The target is a host attachment protein from Azospirillaceae, and the sequence used may represent a single domain of it.

Target sequence: MNKRGTIWFVLADGGRTRILQRRSSDHRHFEVVIDEKSAEVQTPGHDLVSDRPGRSYESASPSRHAVDGKADPHEAAKLRFEVAIAELVNRAAAQGLFDTLVLVAPPRVLGDIRQALSAQARERLIVEEGKDLLGLPEQMLIKRLTSLLRR

The site spans a helix and the neighbouring strands, with nonpolar side chains bordered by charged and polar ones. The binder is an 80-residue minibinder. Nothing here has been tested experimentally, and all structures and binding outcomes are model predictions.

Starting binder: EDEEEEKAKKLKKLAKKLASESNSEKLKEFLEAAGSGAYRLDPGEFLDEQIKYIKNPDFNPKEQQIAMRFFFRIYLELSQ

Structure prediction before any mutation:
């Protein structure tokens, strides 16, 4: 349920986030709260990494896994970025900066952020969309975000 | 030592850039002070303390948004 307050739309893809806000009564005017890229996360291959390790043969060559796991600062940076998004949202929720939360991110990123949300932030979470919408033109993005609220 | 001073200078430059969107000297001074001391704080404590200050009615909603972007950028720097 939306109060007369502020709606936050948190969009992320593991390397970029946009947080947009809108009054619940003013569905045409979105304002940018955050639009940031992680300088540490500049890999175009984050989907590629999940594609290659997705084969179930890691146990067949375990000697190389330990080296790869320790030497991959980009995955650590990605997780740090996702946690930072959740922490900002948690503290903003605790301090009353928004009343309603919408999360939009690819399923893995969405799960990571959701897992890190506080109880107060989760109470405000009304919609989850497991897609990466950051690539949409602004006009299409706004239409898509507005339609998510009509569930 | 010198890295911490370099970080503080970087954060002060960011504060100035973001504050220029609002024409608020009060916000600019607040962000520069927050940035110069931030590298010594736990990232979560930093966010909590700064958000409390920005809810003060001295800042209008636009200034609050600018401050939130700055705090997130500082949080990212501190979390590295």
């Amino acid at each position: 349920m939306n109060k007369r307050g502020t709606i936050w739309f948190v969009l992320a893809d593991g390397g970029r986030t946009r947080i947009l806000q809108r009054r619940s009564s003013d569905h045409r005017h979105f304002e940018v709260v955050i639009d940031e890229k992680s300088a540490e996360v500049q890999t175009p291959g984050h989907d590629l990494v999940s594609d290659r390790p997705g084969r179930s043969y890691e146990s067949a060559s375990p000697s190389r896994h330990a080296v790869d796991g320790k030497a991959d600062p980009h995955e650590a940076a990605k997780l740090r970025f996702e946690v930072a998004i959740a922490e900002l949202v948690n503290r903003a929720a605790a301090q009353g900066l928004f009343d309603t939360l919408v999360l939009v991110a690819p399923p893995r990123v969405l799960g990571d952020i959701r897992q890190a949300l506080s109880a107060q932030a989760r109470e405000r979470l009304i919609v989850e969309e497991g897609k990466d919408l950051l690539g949409l033109p602004e006009q299409m993005l706004i239409k898509r975000l507005t339609s998510l609220l009509r569930r | 030592e010198d890295e911490e001073e370099e970080k503080a200078k970087k954060l002060k430059k960011l504060a100035k850039k973001l504050a220029s969107e609002s024409n608020s000297e009060k916000l600019k001074e607040f962000l520069e002070a927050a940035g110069s001391g931030a590298y010594r704080l736990d990232p979560g404590e930093f966010l909590d303390e700064q958000i409390k200050y920005i809810k003060n009615p001295d800042f209008n909603p636009k200034e609050q948004q600018i401050a939130m972007r700055f705090f997130f950028r500082i949080y990212l720097e501190l979390s590295q």

At the start, binder helix 3 places L47, D48 and I51 against target R91, while helix 4 sets F72 among target I34, I85, L88 and their neighbours. Each variant is built on and compared with the incumbent, the best design so far.

## Variant 1

With I51L and Q65N, predicted binding is stronger. Binder L51 packs against target R91, Q95 and L97, as isoleucine does. Whereas Q65 only grazes the target strand, the shorter N65 hydrogen-bonds to E31 and packs on V33. Binder M68 also gains target W8, while F72 loses T17. The new hydrogen bond may contribute, but the substitutions are not tested separately. Both are carried forward.

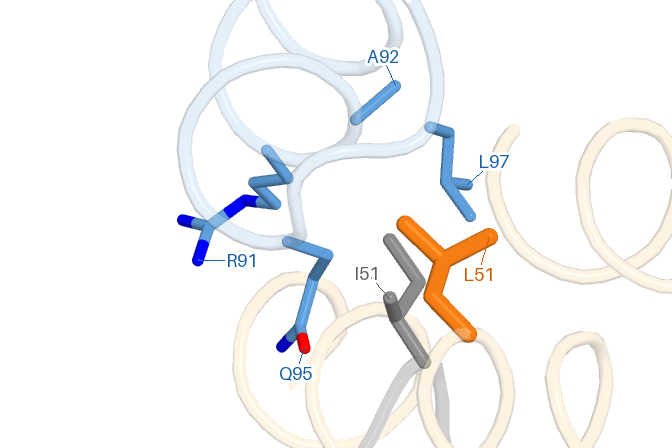
I51L beside target R91, A92, Q95 and L97, with the old side chain gray, the new one orange and target residues blue. These views use one predicted model apiece and draw its polar contacts as dashes; the text follows the consensus of the predictions, so the two can differ.

## Variant 2

L47G with L51W is expected to reduce affinity. Glycine removes the side chain that lies against target L88 and R91, leaving a faint contact with R91. W51 keeps the leucine's partners and reaches L88, and binder R69 gains a salt bridge to target E36. These gains apparently cannot offset the lost packing or the helix-destabilizing tendency of glycine.

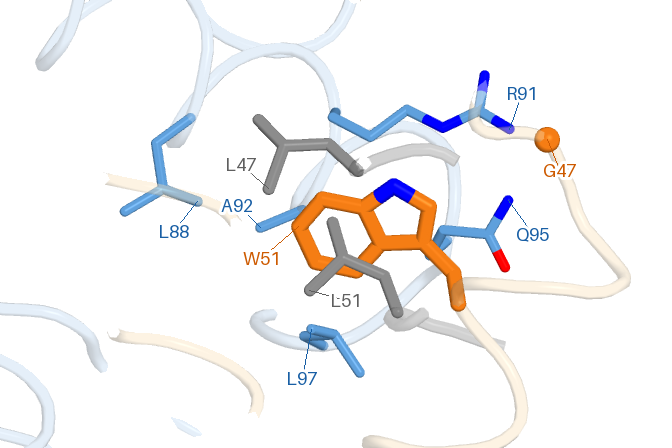
L51W and L47G near target L88, R91, Q95 and L97.

## Variant 3

The variant carrying F72Q and R73N underperforms badly in silico. In the incumbent, F72 packs against target I34, E36, A84, I85 and L88, and R73 forms a salt bridge with E36. The polar amides supply neither a hydrophobic ring nor a positive charge, which may be why no reliable complex is predicted.

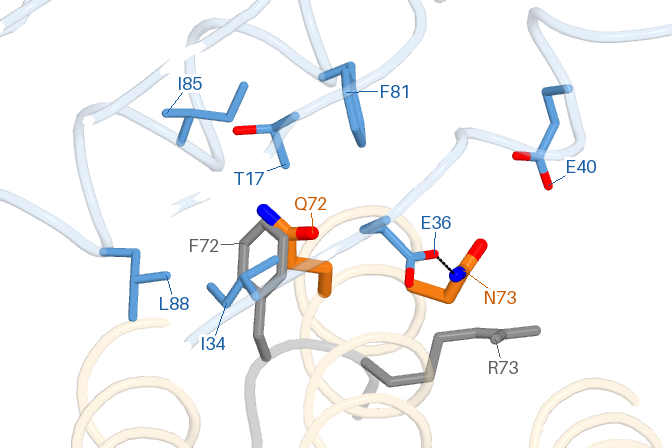
F72Q and R73N with target residues including I34, E36, I85 and L88.

## Variant 4

D48E and Y75T give a much poorer predicted binder. E48 loses the aspartate's salt bridge to target R91, and the small T75 loses the tyrosine's packing on A84 and E87. Binder G44 and L47 also let go of R91, and L47 of L88, suggesting a wider loosening along the target helix.

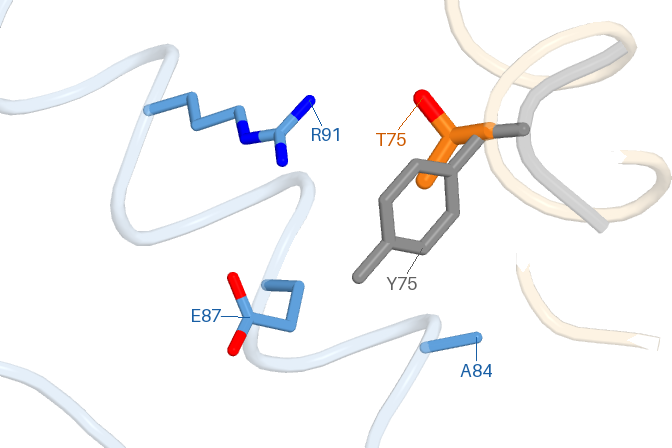
Y75T beside target A84, E87 and R91.

## Variant 5

Predicted binding is weaker with N65L and R73S. L65 packs on target E31 and V33, but its side chain cannot hydrogen-bond. S73 retains a hydrogen bond to E36 in place of the arginine's salt bridge and packing. Both changes plausibly leave the acidic strand residues less well matched.

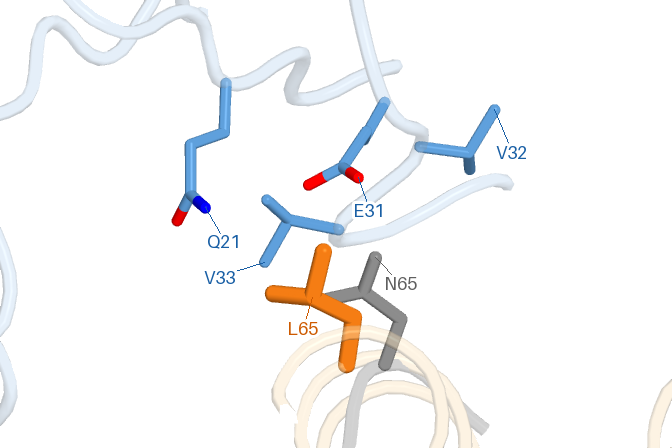
N65L near target Q21, E31, V32 and V33.

## Variant 6

D48E combined with I54K is expected to reduce affinity sharply. Here E48 keeps the salt bridge to target R91 and touches Q95. K54 packs on L97, which I54 only brushes, bringing a charged residue to a nonpolar one. Binder G44 and K55 lose their hydrogen bonds to R91 and Q95, and L51 loses R91, so helix 3 appears less well seated.

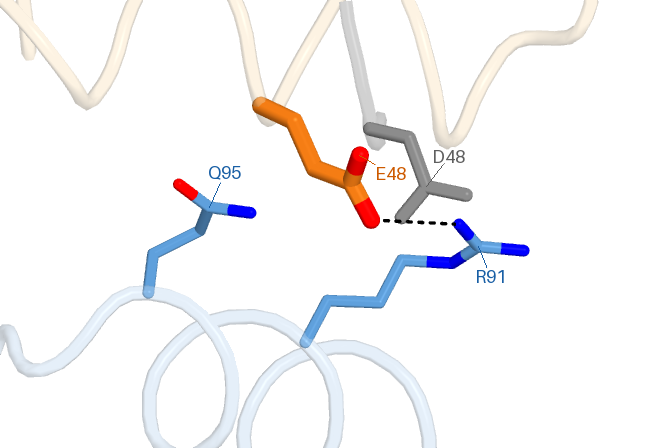
D48E beside target R91 and Q95.

## Variant 7

L47E and K52R yield a far weaker predicted binder, with no dependable docking arrangement. K52 has little contact with target Q95, and arginine preserves its charge. L47E is the more drastic change, putting a carboxylate where leucine covers target L88. Nearby R91 could offer a charge partner, but this does not rescue the pair.

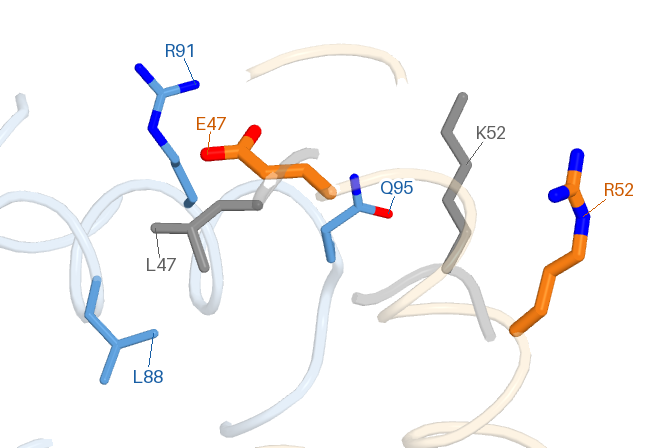
L47E and K52R, laid onto the earlier design's pose, near target L88, R91 and Q95.

## Variant 8

With F72Y and R73Q, predicted binding is much weaker, and the binder's placement is uncertain. Tyrosine keeps the ring but adds a hydroxyl that may be costly to bury near target I34, I85 and L88. Glutamine also removes the charge that pairs with E36, so neither substitution can be blamed alone.

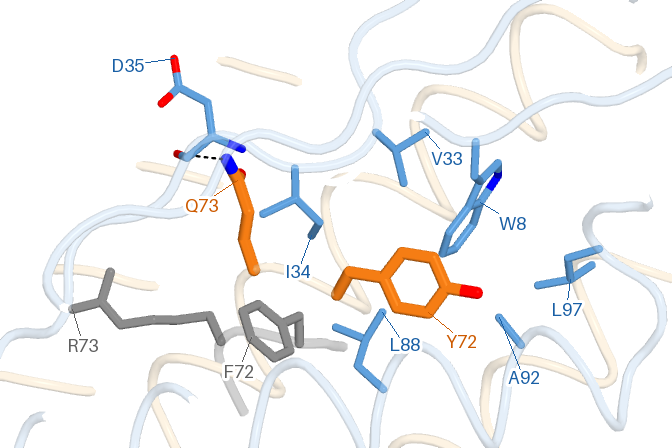
F72Y and R73Q with target residues including W8, V33, I34 and L88.

## Variant 9

R69Y with F72Y falls far behind the incumbent in silico, without a well-defined complex. Binder R69 originally lies along target V33 and I34, where a rigid ring may fit less easily than its flexible chain. R73 is intact here, which strengthens the suspicion that tyrosine is unsuitable at position 72.

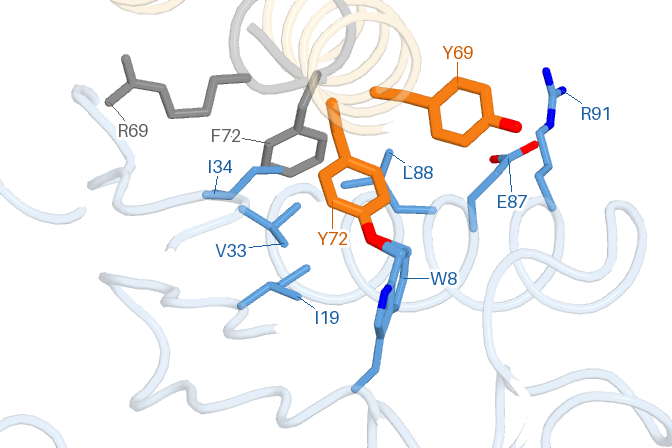
F72Y and R69Y with target residues including V33, I34, L88 and R91.

## Variant 10

D48E and L76F leave predicted binding essentially unchanged. Binder L76 contacts only target F81, whereas F76 also reaches I34, E36, A84, I85 and L88. The binder shifts, bringing F72 onto target W8 and V33, but N65 loses E31 and V33, and E48 retains only a trace of contact with R91. The gains and losses appear to cancel, and the incumbent stays.

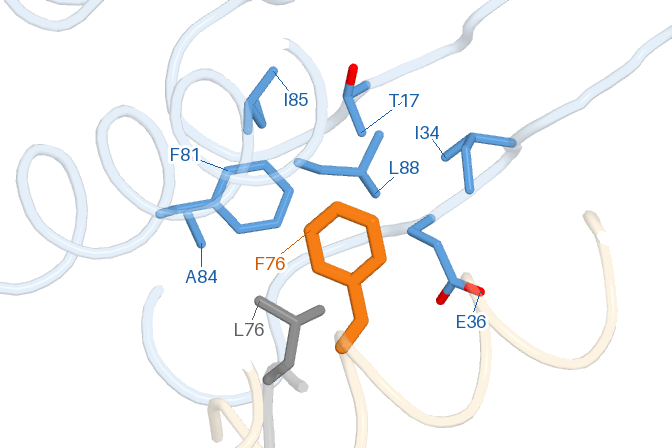
L76F among target residues including I34, F81, I85 and L88.

## Variant 11

The combination of L27V, G44S and E77I is expected to be a much weaker binder. No trustworthy pose emerges. Of the three original residues, only G44 steadily contacts the target, through a backbone hydrogen bond to R91. Serine might crowd that approach, or the two β-branched replacements might destabilize the binder's helices.

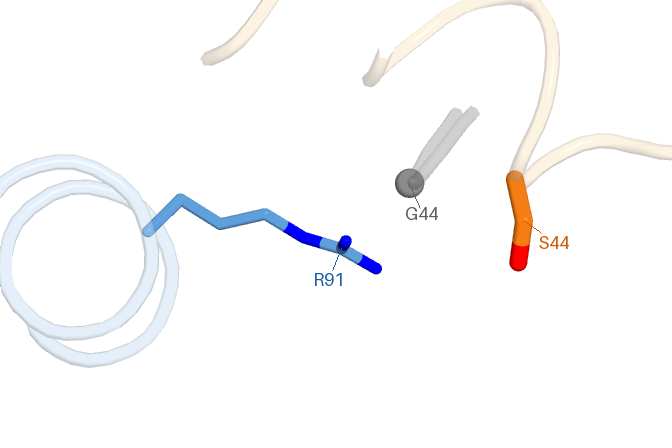
G44S beside target R91.

## Variant 12

L47R and L51R produce a far poorer predicted binder that cannot be placed reliably. The leucines together cover target L88, L97 and parts of R91 and Q95. Arginines would bring charge onto this largely nonpolar surface and probably repel R91.

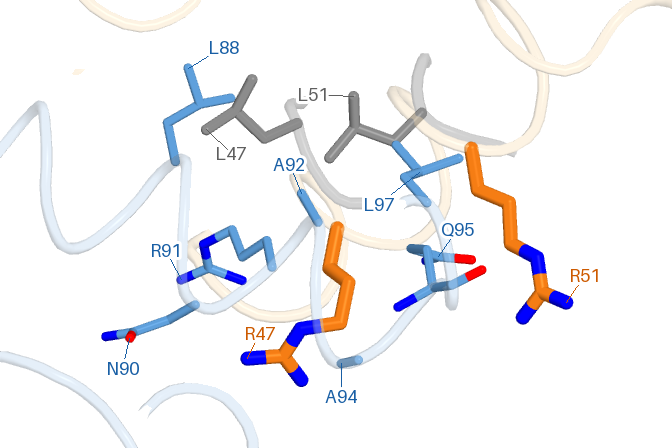
L47R and L51R, laid onto the earlier design's pose, near target L88, R91, Q95 and L97.

## Variant 13

Predicted binding drops steeply with D48L, K52E and Y75R. L48 cannot form the salt bridge to target R91, and R75 exchanges packing on A84 and E87 for a like charge near that same arginine. E52, like the lysine, scarcely meets Q95. Poorer charge complementarity is a likely cause, although binder L47, L51 and N65 also lose contacts.

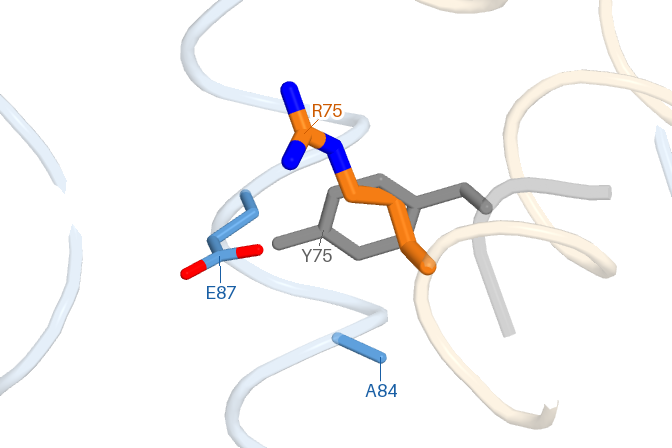
Y75R beside target A84 and E87.

## Variant 14

L47R with R69W underperforms by a wide margin in silico, and its binding geometry is unresolved. R47 replaces the leucine's packing on target L88 and R91 with a potentially repulsive charge. W69 introduces a bulky ring where arginine lies against V33 and I34. Either could disrupt the fit.

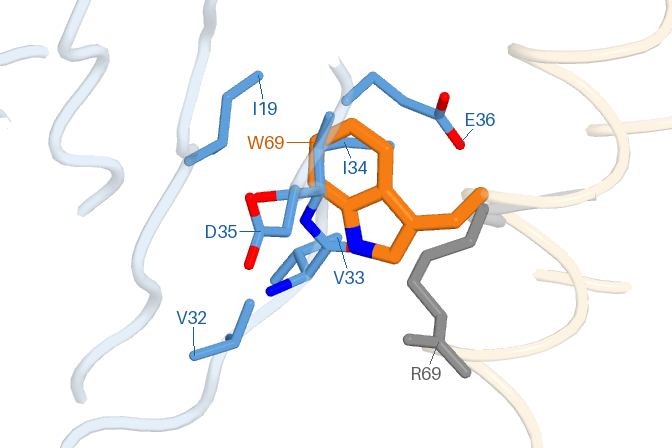
R69W, laid onto the earlier design's pose, near target V32, V33, I34 and E36.

## Variant 15

K52N and Y53R are expected to enhance affinity. Position 52 remains at the fringe of target Q95, and position 53 makes no persistent target contact before or after. Binder K55 gains a hydrogen bond to Q95, so the benefit may be indirect, and the substituted residues' own contacts do not explain it. This variant becomes the incumbent.

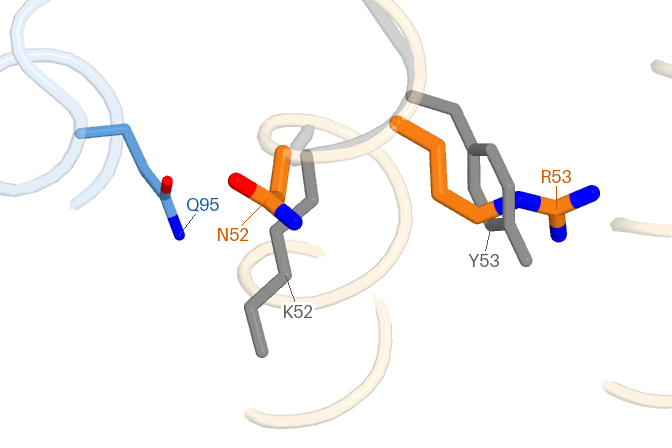
K52N and Y53R near target Q95.

## Variant 16

With Q64K, I66L and S79V, the design outperforms the incumbent in silico. None of the original residues holds a steady target contact, and of the replacements only V79 comes within reach, grazing target R80. Elsewhere, binder L47 gains E87, L51 gains L88, and N52 forms a backbone-mediated hydrogen bond with Q95. The substitutions may help helix 3 settle against the target, and all three are retained.

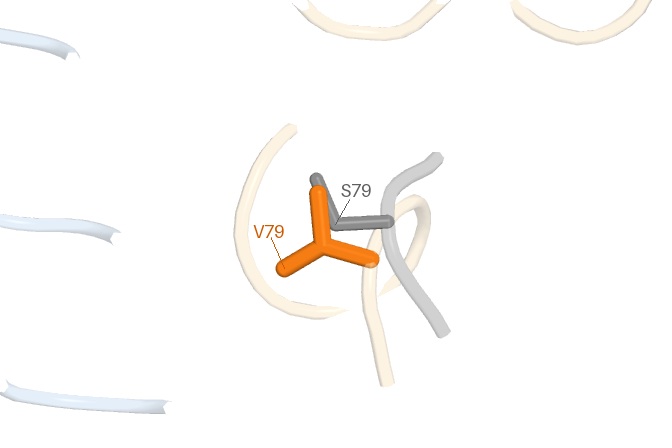
S79V, with no target residue close enough to be drawn.

## Variant 17

L11V and G37A make predicted binding much weaker. These positions, in binder helices 1 and 2, have no lasting target contact in either design. The loss of packing between binder L47 and target E87 seems too small to explain the result. A disturbance within the binder's fold is possible.

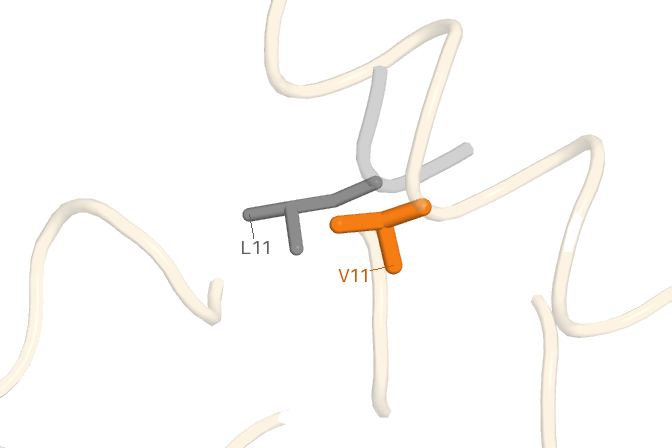
L11V, with the old binder laid onto the new pose and no target residue close enough to be drawn.

## Variant 18

N65K with F72I is expected to reduce affinity greatly. K65 packs on target V32 and gives up the hydrogen bond to E31, despite its complementary charge. I72 keeps I34 and L88 but loses E36, A84 and I85, suggesting that hydrophobicity without the ring's reach is insufficient. Binder L47 also loses E87, and N52 its bond to Q95.

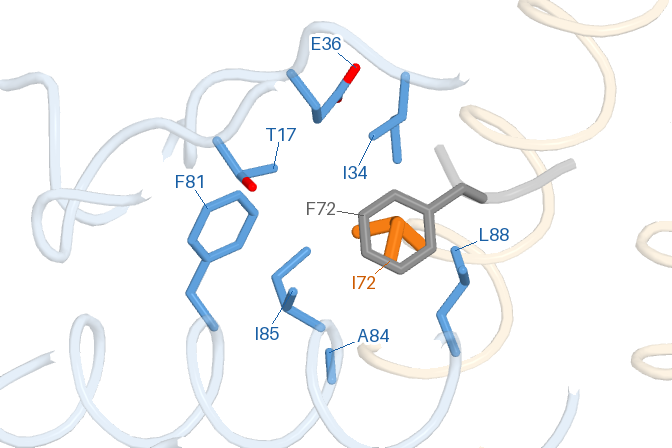
F72I among target residues including I34, A84, I85 and L88.

## The final design

Variant 16 is the best design overall, carrying I51L, K52N, Y53R, Q64K, Q65N, I66L and S79V. Its predicted binding is far stronger than that of the starting design, and its interface is modelled with confidence.

Final binder: EDEEEEKAKKLKKLAKKLASESNSEKLKEFLEAAGSGAYRLDPGEFLDEQLNRIKNPDFNPKEKNLAMRFFFRIYLELVQ

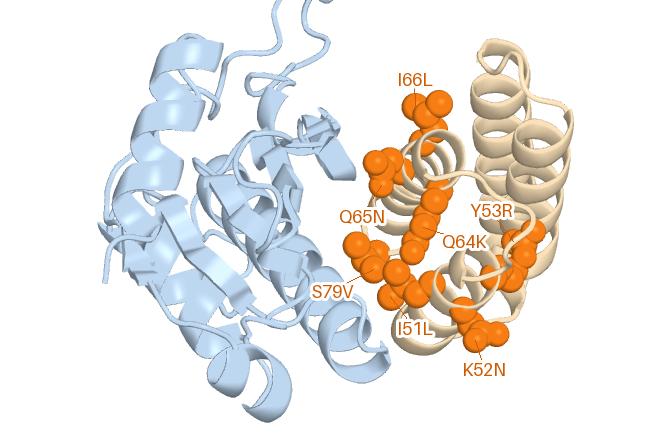
The whole final complex, with the target pale blue, the binder pale orange and side chains that differ from the start as orange spheres.

## What the target wants

The predictions favor a nonpolar core with matched polar groups at its edges, although combined substitutions make each positional preference an inference. Binder position 72 favors phenylalanine against target I34, A84, I85 and L88. Leucines at binder positions 47 and 51 together cover target L88, R91 and L97. Binder M68 on target W8 and V33, F71 on L88, Y75 on A84 and L76 on F81 extend this packing.

Around the core, the favored arrangement pairs binder D48 with target R91, binder R73 with target E36, and the short amide of binder N65 with target E31. Binder N52 and K55 add hydrogen bonds at target Q95.

The predictions argue against polar or smaller residues at binder position 72, charge or glycine at 47, added positive charge near target R91, and bulky rings at binder position 69. Positions outside the interface also need care, since changes there accompany both gains and large losses in predicted binding.